# Designing a minibinder against arylmalonate decarboxylase

A site that mixes charged side chains, greasy patches and exposed backbone poses an awkward chemical problem. Covering the greasy parts pays, but every polar group covered along with them loses its water and needs a new partner. That was the problem facing a 70-residue minibinder on our target, an arylmalonate decarboxylase from Rhodospirillales.

The target sequence: MIHPPRRWHPTHRVGLLSPSANPAVEPEMRHLLPHQAALHVARLPVMPNTTLEQRNAAYPAHVETALGAFGALALDAVIVGLTGPSYALPPQEDQALQDRLSAGAGRPVILAARAIAEALAALGRTRLLLFSPYPGWLTERAERYWSEAGLDLVQSFKVSDTFRAYDLTPEEVADGLAKLSPSPDCAVLISGTGAATLDAMEWMRARLGVPLLSSNIACAFAACRRLDLPASEAMRSCCPDLAGQLPRP

The starting binder: SDDDLSPEEKAFVKLMAMLGEFYAKNGGPESGVSQEELAEKFEEFIEEAAEELGMTEDEVRERIFVAFNS

Computed backbone of the complex, before any changes:
């Protein structure tokens, strides 16, 4: 018997490891993944001295332990929804870590910085303008990470010298994007997973005239590629050049 | 290389390495370290990292917070 297509139940399950205080990666990922992918979220604790889940803050072991929070749930892929600890690693070691985590889990484990690299390669762009919601010391480390990954970092815009990612409004993101001056061969990256970006991306991408990418879109794209899933409407609206590389719905 | 890193880049890389070693020894259920013991050891770690990196303890805490929330 041939059955009609499913309407309500997903064909795939995607796990998301979210920093516990991150207000954006989960709601944005809900929009960015297509309806065929269920989203299952576990929190990544940050500070070890408040709860049991916070005692494992070292990056590689932290991810491995946090994967255990999904228990017996069968996941098809897992997104690690942060970039900061990747910037402490050379890009080649960050890639080796992703490969090791995936082998150990028996399914794709997607590190956000490696998803961004994959998305930029898929866009065919090696010249990058960086929008950074981070303090100068982390922004500087991010700039080196991308340069060591072989990208030409043409311009950076840093929103503040203090950590403000979690309370940036879409209007503030758009105003910051407006200060970038991309040439036609560039891409723009909104760095990090914790800022509210989707409205600003919809508002500003045509004005920028080049591909506009966020960490969260890159993660959703990487998951969809591995699972052969179509782009969501949100991905098509916010980053059509990347969405166009996924199967048609 | 390490020779090309700014002082702030070196401090970040070193802090993340020190944190990784701390949790490799003391984190996880297999460590045998209770929650109360881990909290005490973490406070000692913060003090040691601050001294080694030439920062205040609050600066060390902030950098860990920012890294794991970015």
């Amino acid at each position: 018997m041939i059955h009609p297509p499913r309407r309500w139940h997903p064909t795939h399950r995607v796990g998301l490891l979210s920093p516990s205080a991150n207000p954006a990666v989960e709601p944005e990922m809900r929009h960015l993944l297509p309806h065929q992918a269920a989203l299952h979220v576990a929190r990544l604790p940050v500070m070890p001295n408040t709860t049991l889940e916070q005692r494992n803050a070292a990056y590689p072991a932290h991810v491995e332990t946090a994967l255990g929070a999904f228990g017996a749930l069968a996941l098809d892929a897992v997104i690690v929804g942060l970039t900061g600890p990747s910037y402490a690693l050379p890009p080649q070691e960050d890639q080796a870590l992703q490969d090791r985590l995936s082998a150990g889990a028996g399914r794709p484990v997607i590190l956000a910085a490696r998803a961004i690299a994959e998305a930029l390669a898929a866009l065919g762009r090696t010249r990058l303008l960086l929008f950074s919601p981070y303090p100068g010391w982390l922004t500087e480390r991010a700039e080196r990470y991308w340069s060591e990954a072989g990208l030409d970092l043409v311009q950076s815009f840093k929103v503040s010298d203090t950590f403000r990612a979690y309370d940036l409004t879409p209007e503030e993101v758009a105003d910051g994007l407006a200060k970038l001056s991309p040439s036609p061969d560039c891409a723009v990256l909104i760095s990090g997973t914790g800022a509210a970006t989707l409205d600003a991306m919809e508002w500003m991408r045509a004005r920028l005239g080049v591909p506009l990418l966020s960490s969260n879109i890159a993660c959703a794209f990487a998951a969809c590629r591995r699972l052969d899933l179509p782009a969501s409407e949100a991905m098509r609206s916010c980053c059509p050049d990347l969405a166009g590389q996924l199967p048609r719905p | 290389s390490d020779d090309d890193l700014s002082p702030e880049e070196k401090a970040f890389v070193k802090l993340m390495a020190m944190l990784g070693e701390f949790y490799a020894k003391n984190g996880g259920p297999e460590s045998g370290v209770s929650q109360e013991e881990l909290a005490e050891k973490f406070e000692e770690f913060i003090e040691e990292a601050a001294e080694e990196l030439g920062m205040t303890e609050d600066e060390v805490r902030e950098r860990i917070f920012v890294a794991f929330n970015s």

Every structure and binding outcome here was predicted by computer, and none was measured. Each step altered the best design so far, which we will call the parent sequence. At the outset, the binder could not be placed on the target with any confidence.

## Step 1: L5Q and S70L

Swapped into the parent sequence, L5Q and S70L impaired predicted binding. One substitution made a loop near the binder's N-terminus more polar, and the other made its last residue greasy. Neither design had a reliable placement, so there were no contacts to explain the drop. Both substitutions were discarded.

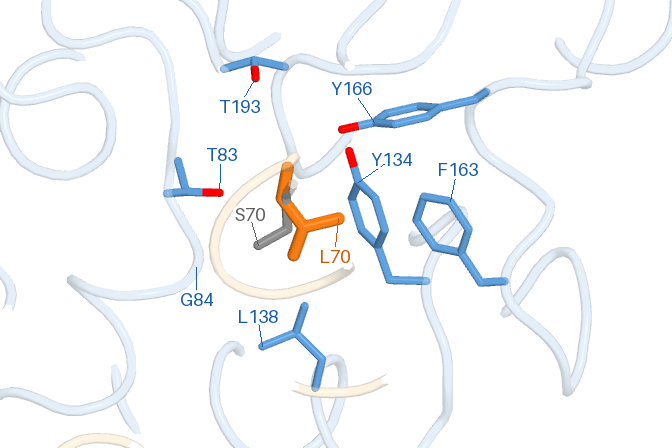
S70L near target Thr83, Tyr134 and Thr193, with the old side chain gray, the new one orange and target residues blue, as in all the close-ups. Each close-up shows one of several predicted models, with close polar atoms joined by dashes; some don't hold up in repeat predictions, and the text doesn't count them.

## Step 2: Q35N

The Q35N change was about neutral for predicted binding. It shortened an amide side chain in the binder's second helix by one carbon. The binder's position remained uncertain, so we learned little about this residue, and Gln35 stayed.

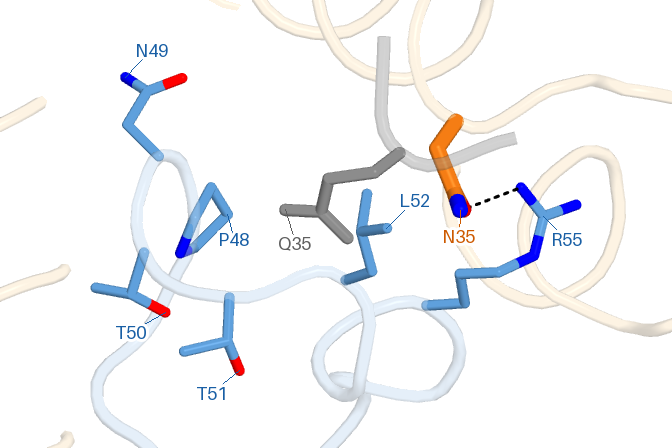
Q35N with target Thr51 and Arg55.

## Step 3: L19G and S34Q

Grafting L19G and S34Q onto the parent sequence left its modelled grip about the same. The first removed a side chain from the binder's first helix, and the second lengthened one in a loop. With still no trustworthy complex to inspect, this was weak evidence that either position was dispensable. Neither substitution was kept.

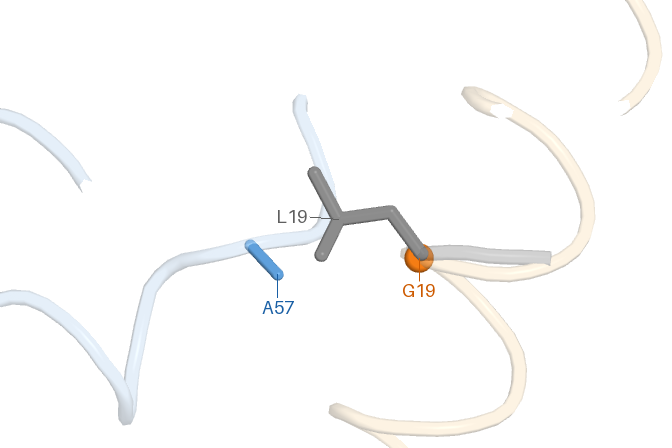
L19G with target Ala57.

## Step 4: N69S and S70D

Where N69S and S70D were made, predicted affinity climbed. For the first time, we also had a credible interface. Binder Ser69, at the end of the third helix, rested against target Phe163 and Tyr166, and its backbone hydrogen-bonded to Asn22 and Tyr166.

Binder Asp70 settled among target Tyr134, Phe163, Gly192 and Thr193. Its backbone bonded to Thr83, Tyr134 and Thr193, while its side chain reached Thr193 and the backbone of Thr193 and Gly194. Backbone NH groups make good partners for a carboxylate, so this loop plausibly anchored the binder's acidic tail. The two substitutions shared the credit, and both entered the parent sequence.

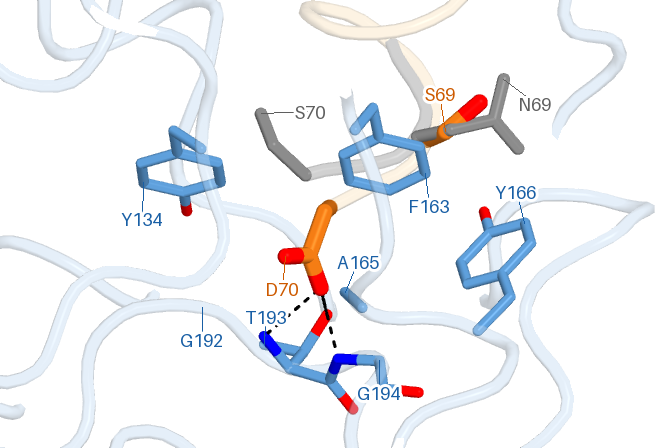
N69S and S70D with target Tyr134, Phe163, Tyr166, Thr193 and Gly194.

## Step 5: Q35D

Swapped into the new parent sequence, Q35D did not appreciably alter predicted binding. Binder Gln35 had leaned on target Thr51, whereas Asp35 formed a salt bridge with Arg55. Perhaps the charge pair only repaid the lost contact and the cost of shedding water. Gln35 was retained.

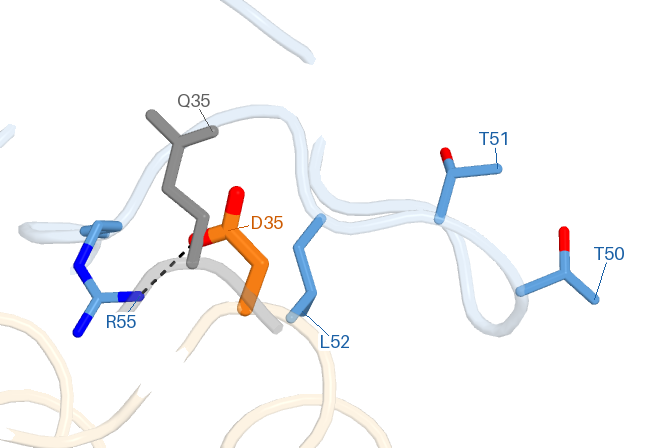
Q35D with target Thr51 and Arg55.

## Step 6: E8Y and F12I

The E8Y and F12I changes hurt predicted binding badly. Both lay in the binder's first helix, where Glu8 had rested on target Trp137 and Phe12 had nestled among Tyr87, Ala88, Trp137, Leu138 and Arg141. After the substitutions, the binder could no longer be placed reliably.

A short, branched isoleucine might fail to fill the space of a flat ring, and a tyrosine might crowd Trp137. We could not tell which mattered more, and both were rejected.

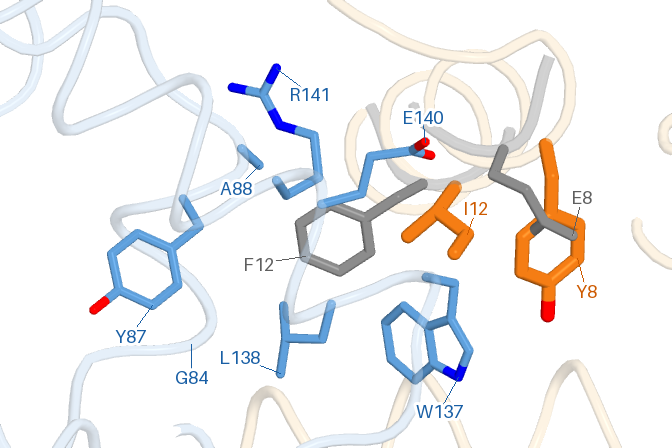
E8Y and F12I, with the variant laid onto the earlier design's pose, beside target Tyr87, Trp137, Leu138 and Arg141.

## Step 7: L5E and Y23T

Grafting L5E and Y23T onto the parent sequence improved its modelled grip. Binder Leu5 had simply lain against target Arg144. Glu5 kept that contact and added salt bridges to Arg141 and Arg144, a natural match for this basic patch.

In the first helix, binder Tyr23 had covered target Arg55, Asn56 and Ala57. The smaller Thr23 sat against Ala58 and hydrogen-bonded to its backbone. Binder Leu38 and Phe42 also gained contacts with target Gln54, suggesting that the second helix had settled closer, although a few contacts elsewhere were lost. Both substitutions were carried forward, their separate contributions unknown.

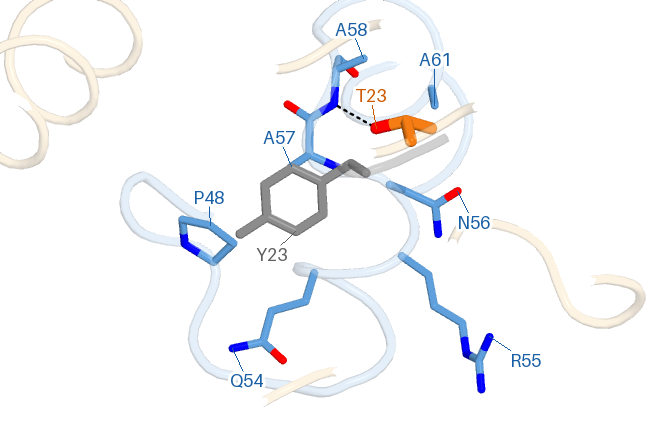
Y23T with target Arg55, Asn56, Ala57 and Ala58.

## Step 8: R63M and S69N

Where R63M and S69N were made, predicted affinity was roughly preserved. In the binder's third helix, Met63 lay on target Trp137 as Arg63 had. Binder Asn69 kept the backbone bonds to target Asn22 and Tyr166, added a side-chain bond to Tyr166, and exchanged contact with Phe163 for Pro19 and Val46.

Position 69 may therefore have worked mainly through its backbone, which either residue could supply. The parent sequence stayed as it was.

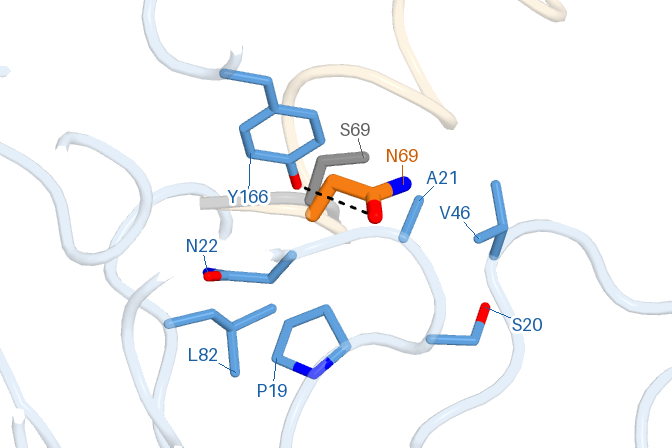
S69N with target Pro19, Asn22, Val46 and Tyr166.

## Step 9: T23Y and D70S

Swapped into the parent sequence, T23Y and D70S impaired predicted binding. Both restored starting residues. Binder Tyr23 spread over target Ala57, Tyr59, Ala61 and His62 but gave up the hydrogen bond to Ala58.

Binder Ser70 kept backbone bonds and found target Gly84, yet it lost the side-chain bonds to Tyr134 and the backbone of Thr193 and Gly194. Broader contact by the ring apparently did not make up for the lost polar interactions, though the blame could not be divided. Thr23 and Asp70 stayed.

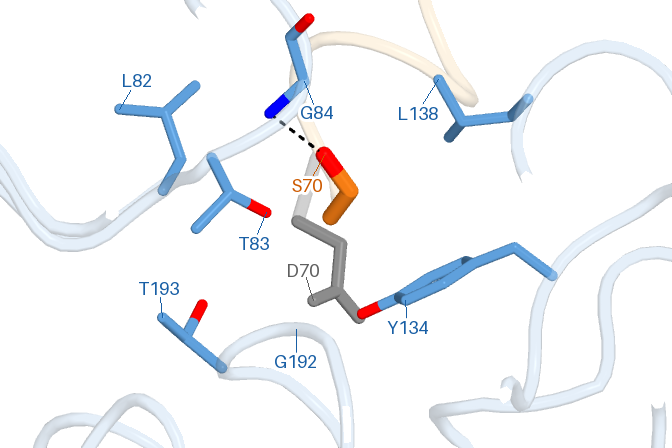
D70S with target Thr83, Gly84, Tyr134 and Thr193.

## Step 10: S6K and F68W

The S6K and F68W changes hurt predicted binding. In the binder's N-terminal loop, Lys6 replaced the hydrogen bond from Ser6 to target Glu140 with a salt bridge, but neighboring Glu5 lost its bridge to Arg144.

In the third helix, binder Phe68 had occupied a pocket lined by target Val46, Tyr59, His62 and Pro85. Trp68 touched all of these and Ala58 too. The larger ring may have fitted awkwardly, or the lysine may have disturbed the charge network. Neither was kept.

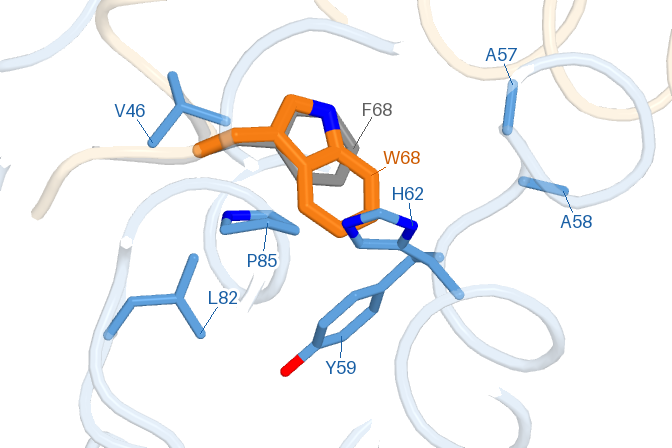
F68W with target Val46, Ala58, Tyr59, His62 and Pro85.

## Step 11: E9D and F68L

Grafting E9D and F68L onto the parent sequence greatly loosened its modelled grip. Binder Leu68 only grazed the pocket and no longer reached target Tyr59 or His62, suggesting that it was too small.

In the first helix, Asp9 kept the salt bridge that Glu9 had made with target Arg144, along with its uncomfortable closeness to Glu140. Around it, however, the links from binder Glu5 to Arg144, Ser6 to Glu140 and Val13 to Arg141 disappeared. Both regions had deteriorated, so either substitution could have been responsible, and both were dropped.

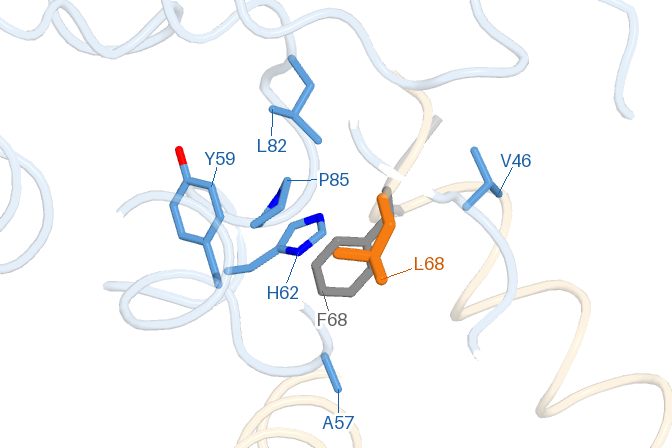
F68L with target Val46, Tyr59, His62 and Pro85.

## Step 12: V13E and D70W

Where V13E and D70W were made, predicted affinity fell steeply. No dependable complex remained. Binder Val13, in the first helix, had rested on target Arg141, and a glutamate there might have seemed a fair partner, though it added charge to an already acidic stretch.

Trp70 put a bulky ring where a small carboxylate had bonded to the target's Thr193 and Gly194. That mismatch was a plausible cause, but it was not tested alone. The parent sequence was unchanged.

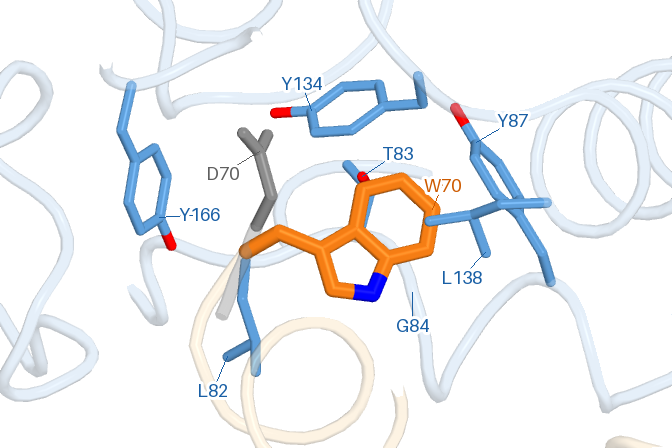
D70W with target Thr83, Tyr134 and Tyr166.

## Step 13: F65R

Swapped into the parent sequence, F65R boosted predicted binding. In the binder's third helix, Arg65 lay against target Val46 and Met47 just as Phe65 had, presumably using its hydrocarbon stem. Farther away, binder Leu19 gained contact with target Ala58, and the backbone of Asn26 bonded to Arg55.

The local contacts did not explain the gain. Still, this substitution was made alone, so it earned the credit and joined the parent sequence.

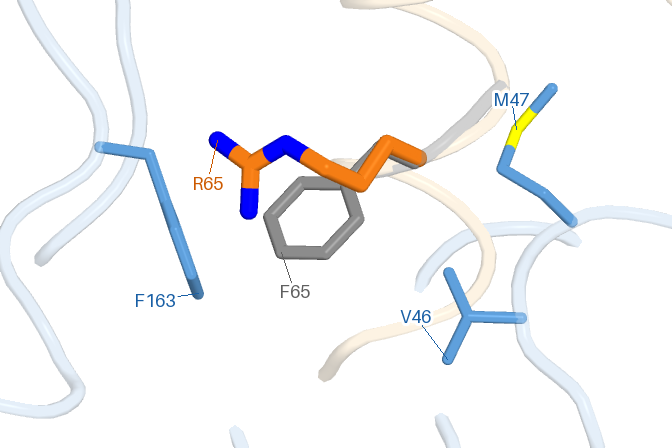
F65R with target Val46, Met47 and Phe163.

## Step 14: F68Y

The F68Y change was about neutral for predicted binding. Binder Tyr68 stayed against target Tyr59, His62 and Pro85, lost Val46, and hydrogen-bonded to the backbone of Ala57 and Tyr59. The new bonds may have just covered the cost of burying a hydroxyl. The pocket appeared to accept either six-membered ring, and Phe68 remained.

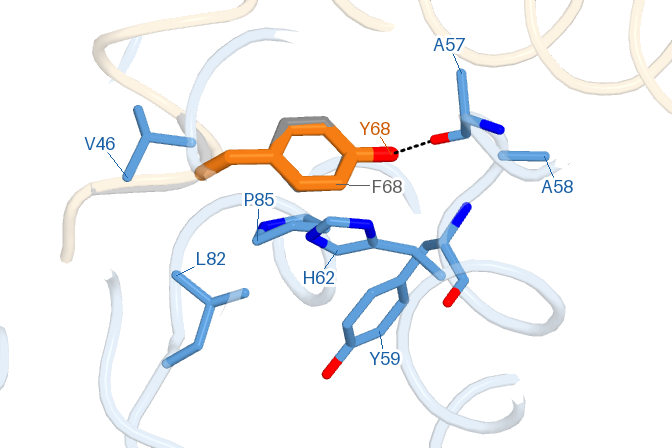
F68Y with target Ala57, Tyr59, His62 and Pro85.

## Step 15: L19W and Q35S

Grafting L19W and Q35S onto the parent sequence sharply loosened its modelled grip. Binder Leu19 had lain against target Ala57 and Ala58, whereas Trp19 touched Pro48 and Ala57. Binder Ser35 rested on target Thr51, which Gln35 had by now only brushed.

Meanwhile, binder Thr23 lost its hydrogen bond to target Ala58, and Asn26 and Ser31 lost theirs to Arg55. The large ring may have wedged this region apart, although the serine could have contributed. Both were rejected.

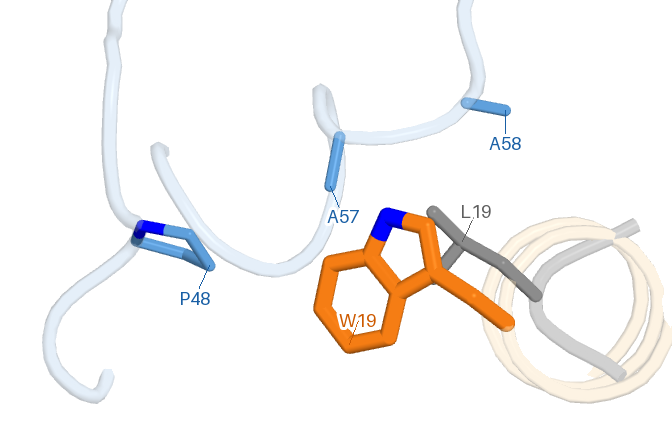
L19W with target Pro48, Ala57 and Ala58.

## Step 16: Q35N and R63M

Where Q35N and R63M were made, predicted affinity climbed. Binder Asn35 sat against target Thr51 and hydrogen-bonded to Arg55, while Met63 took over the contact with Trp137. Binder Thr23 gained a bond to the backbone of Arg55, though Ser31 lost its bond to that residue and Leu19 slipped off Ala58.

Both substitutions had appeared earlier without benefit, Q35N before there was a reliable interface and R63M alongside S69N. Their value apparently depended on the surrounding sequence or on each other. Both were kept.

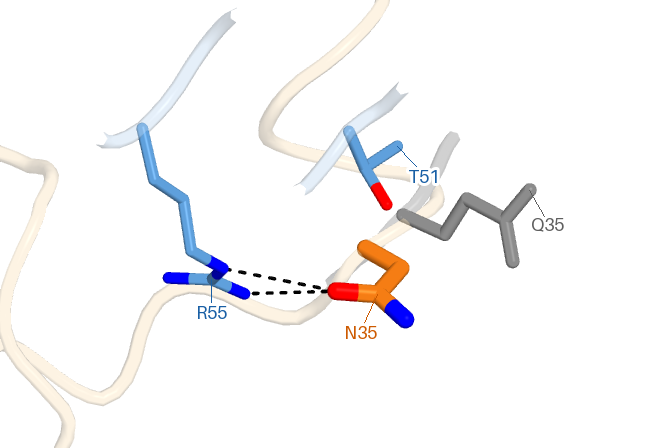
Q35N with target Thr51 and Arg55.

## What this target wants from a binder

That last design was the best overall, with a confidently modelled interface and far better predicted binding than the start. It carried L5E, Y23T, Q35N, R63M, F65R, N69S and S70D.

The final binder: SDDDESPEEKAFVKLMAMLGEFTAKNGGPESGVSNEELAEKFEEFIEEAAEELGMTEDEVREMIRVAFSD

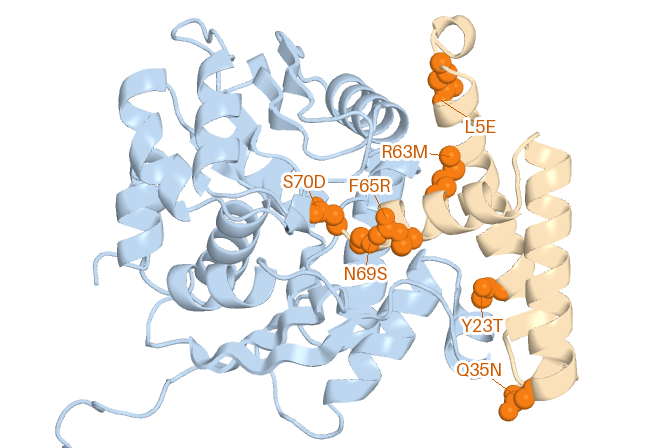
The whole final complex, with the target pale blue, the binder pale orange and the side chains that differ from the start as orange spheres.

The predictions favored a small acidic residue at binder position 70, bonded into the target loop at Thr193 and Gly194, with serine or asparagine before it. They favored phenylalanine or tyrosine at 68, against target Tyr59, His62 and Pro85, and retaining Phe12 beside Trp137 and Leu138. Glutamates at binder positions 5 and 9 matched the target's basic patch at Arg141 and Arg144.

Along target Arg55 to Ala58, the preferred binder side chains were modest in size: leucine at 19, threonine at 23 and asparagine at 35. Methionine at 63 suited target Trp137, and arginine outperformed phenylalanine at 65.

The predictions argued against tryptophan at 19, 68 or 70 and against shrinking the rings at 12 or 68, though each warning came from paired substitutions. An added salt bridge or a larger contact patch was no guarantee of better predicted binding, especially when neighboring polar links were lost.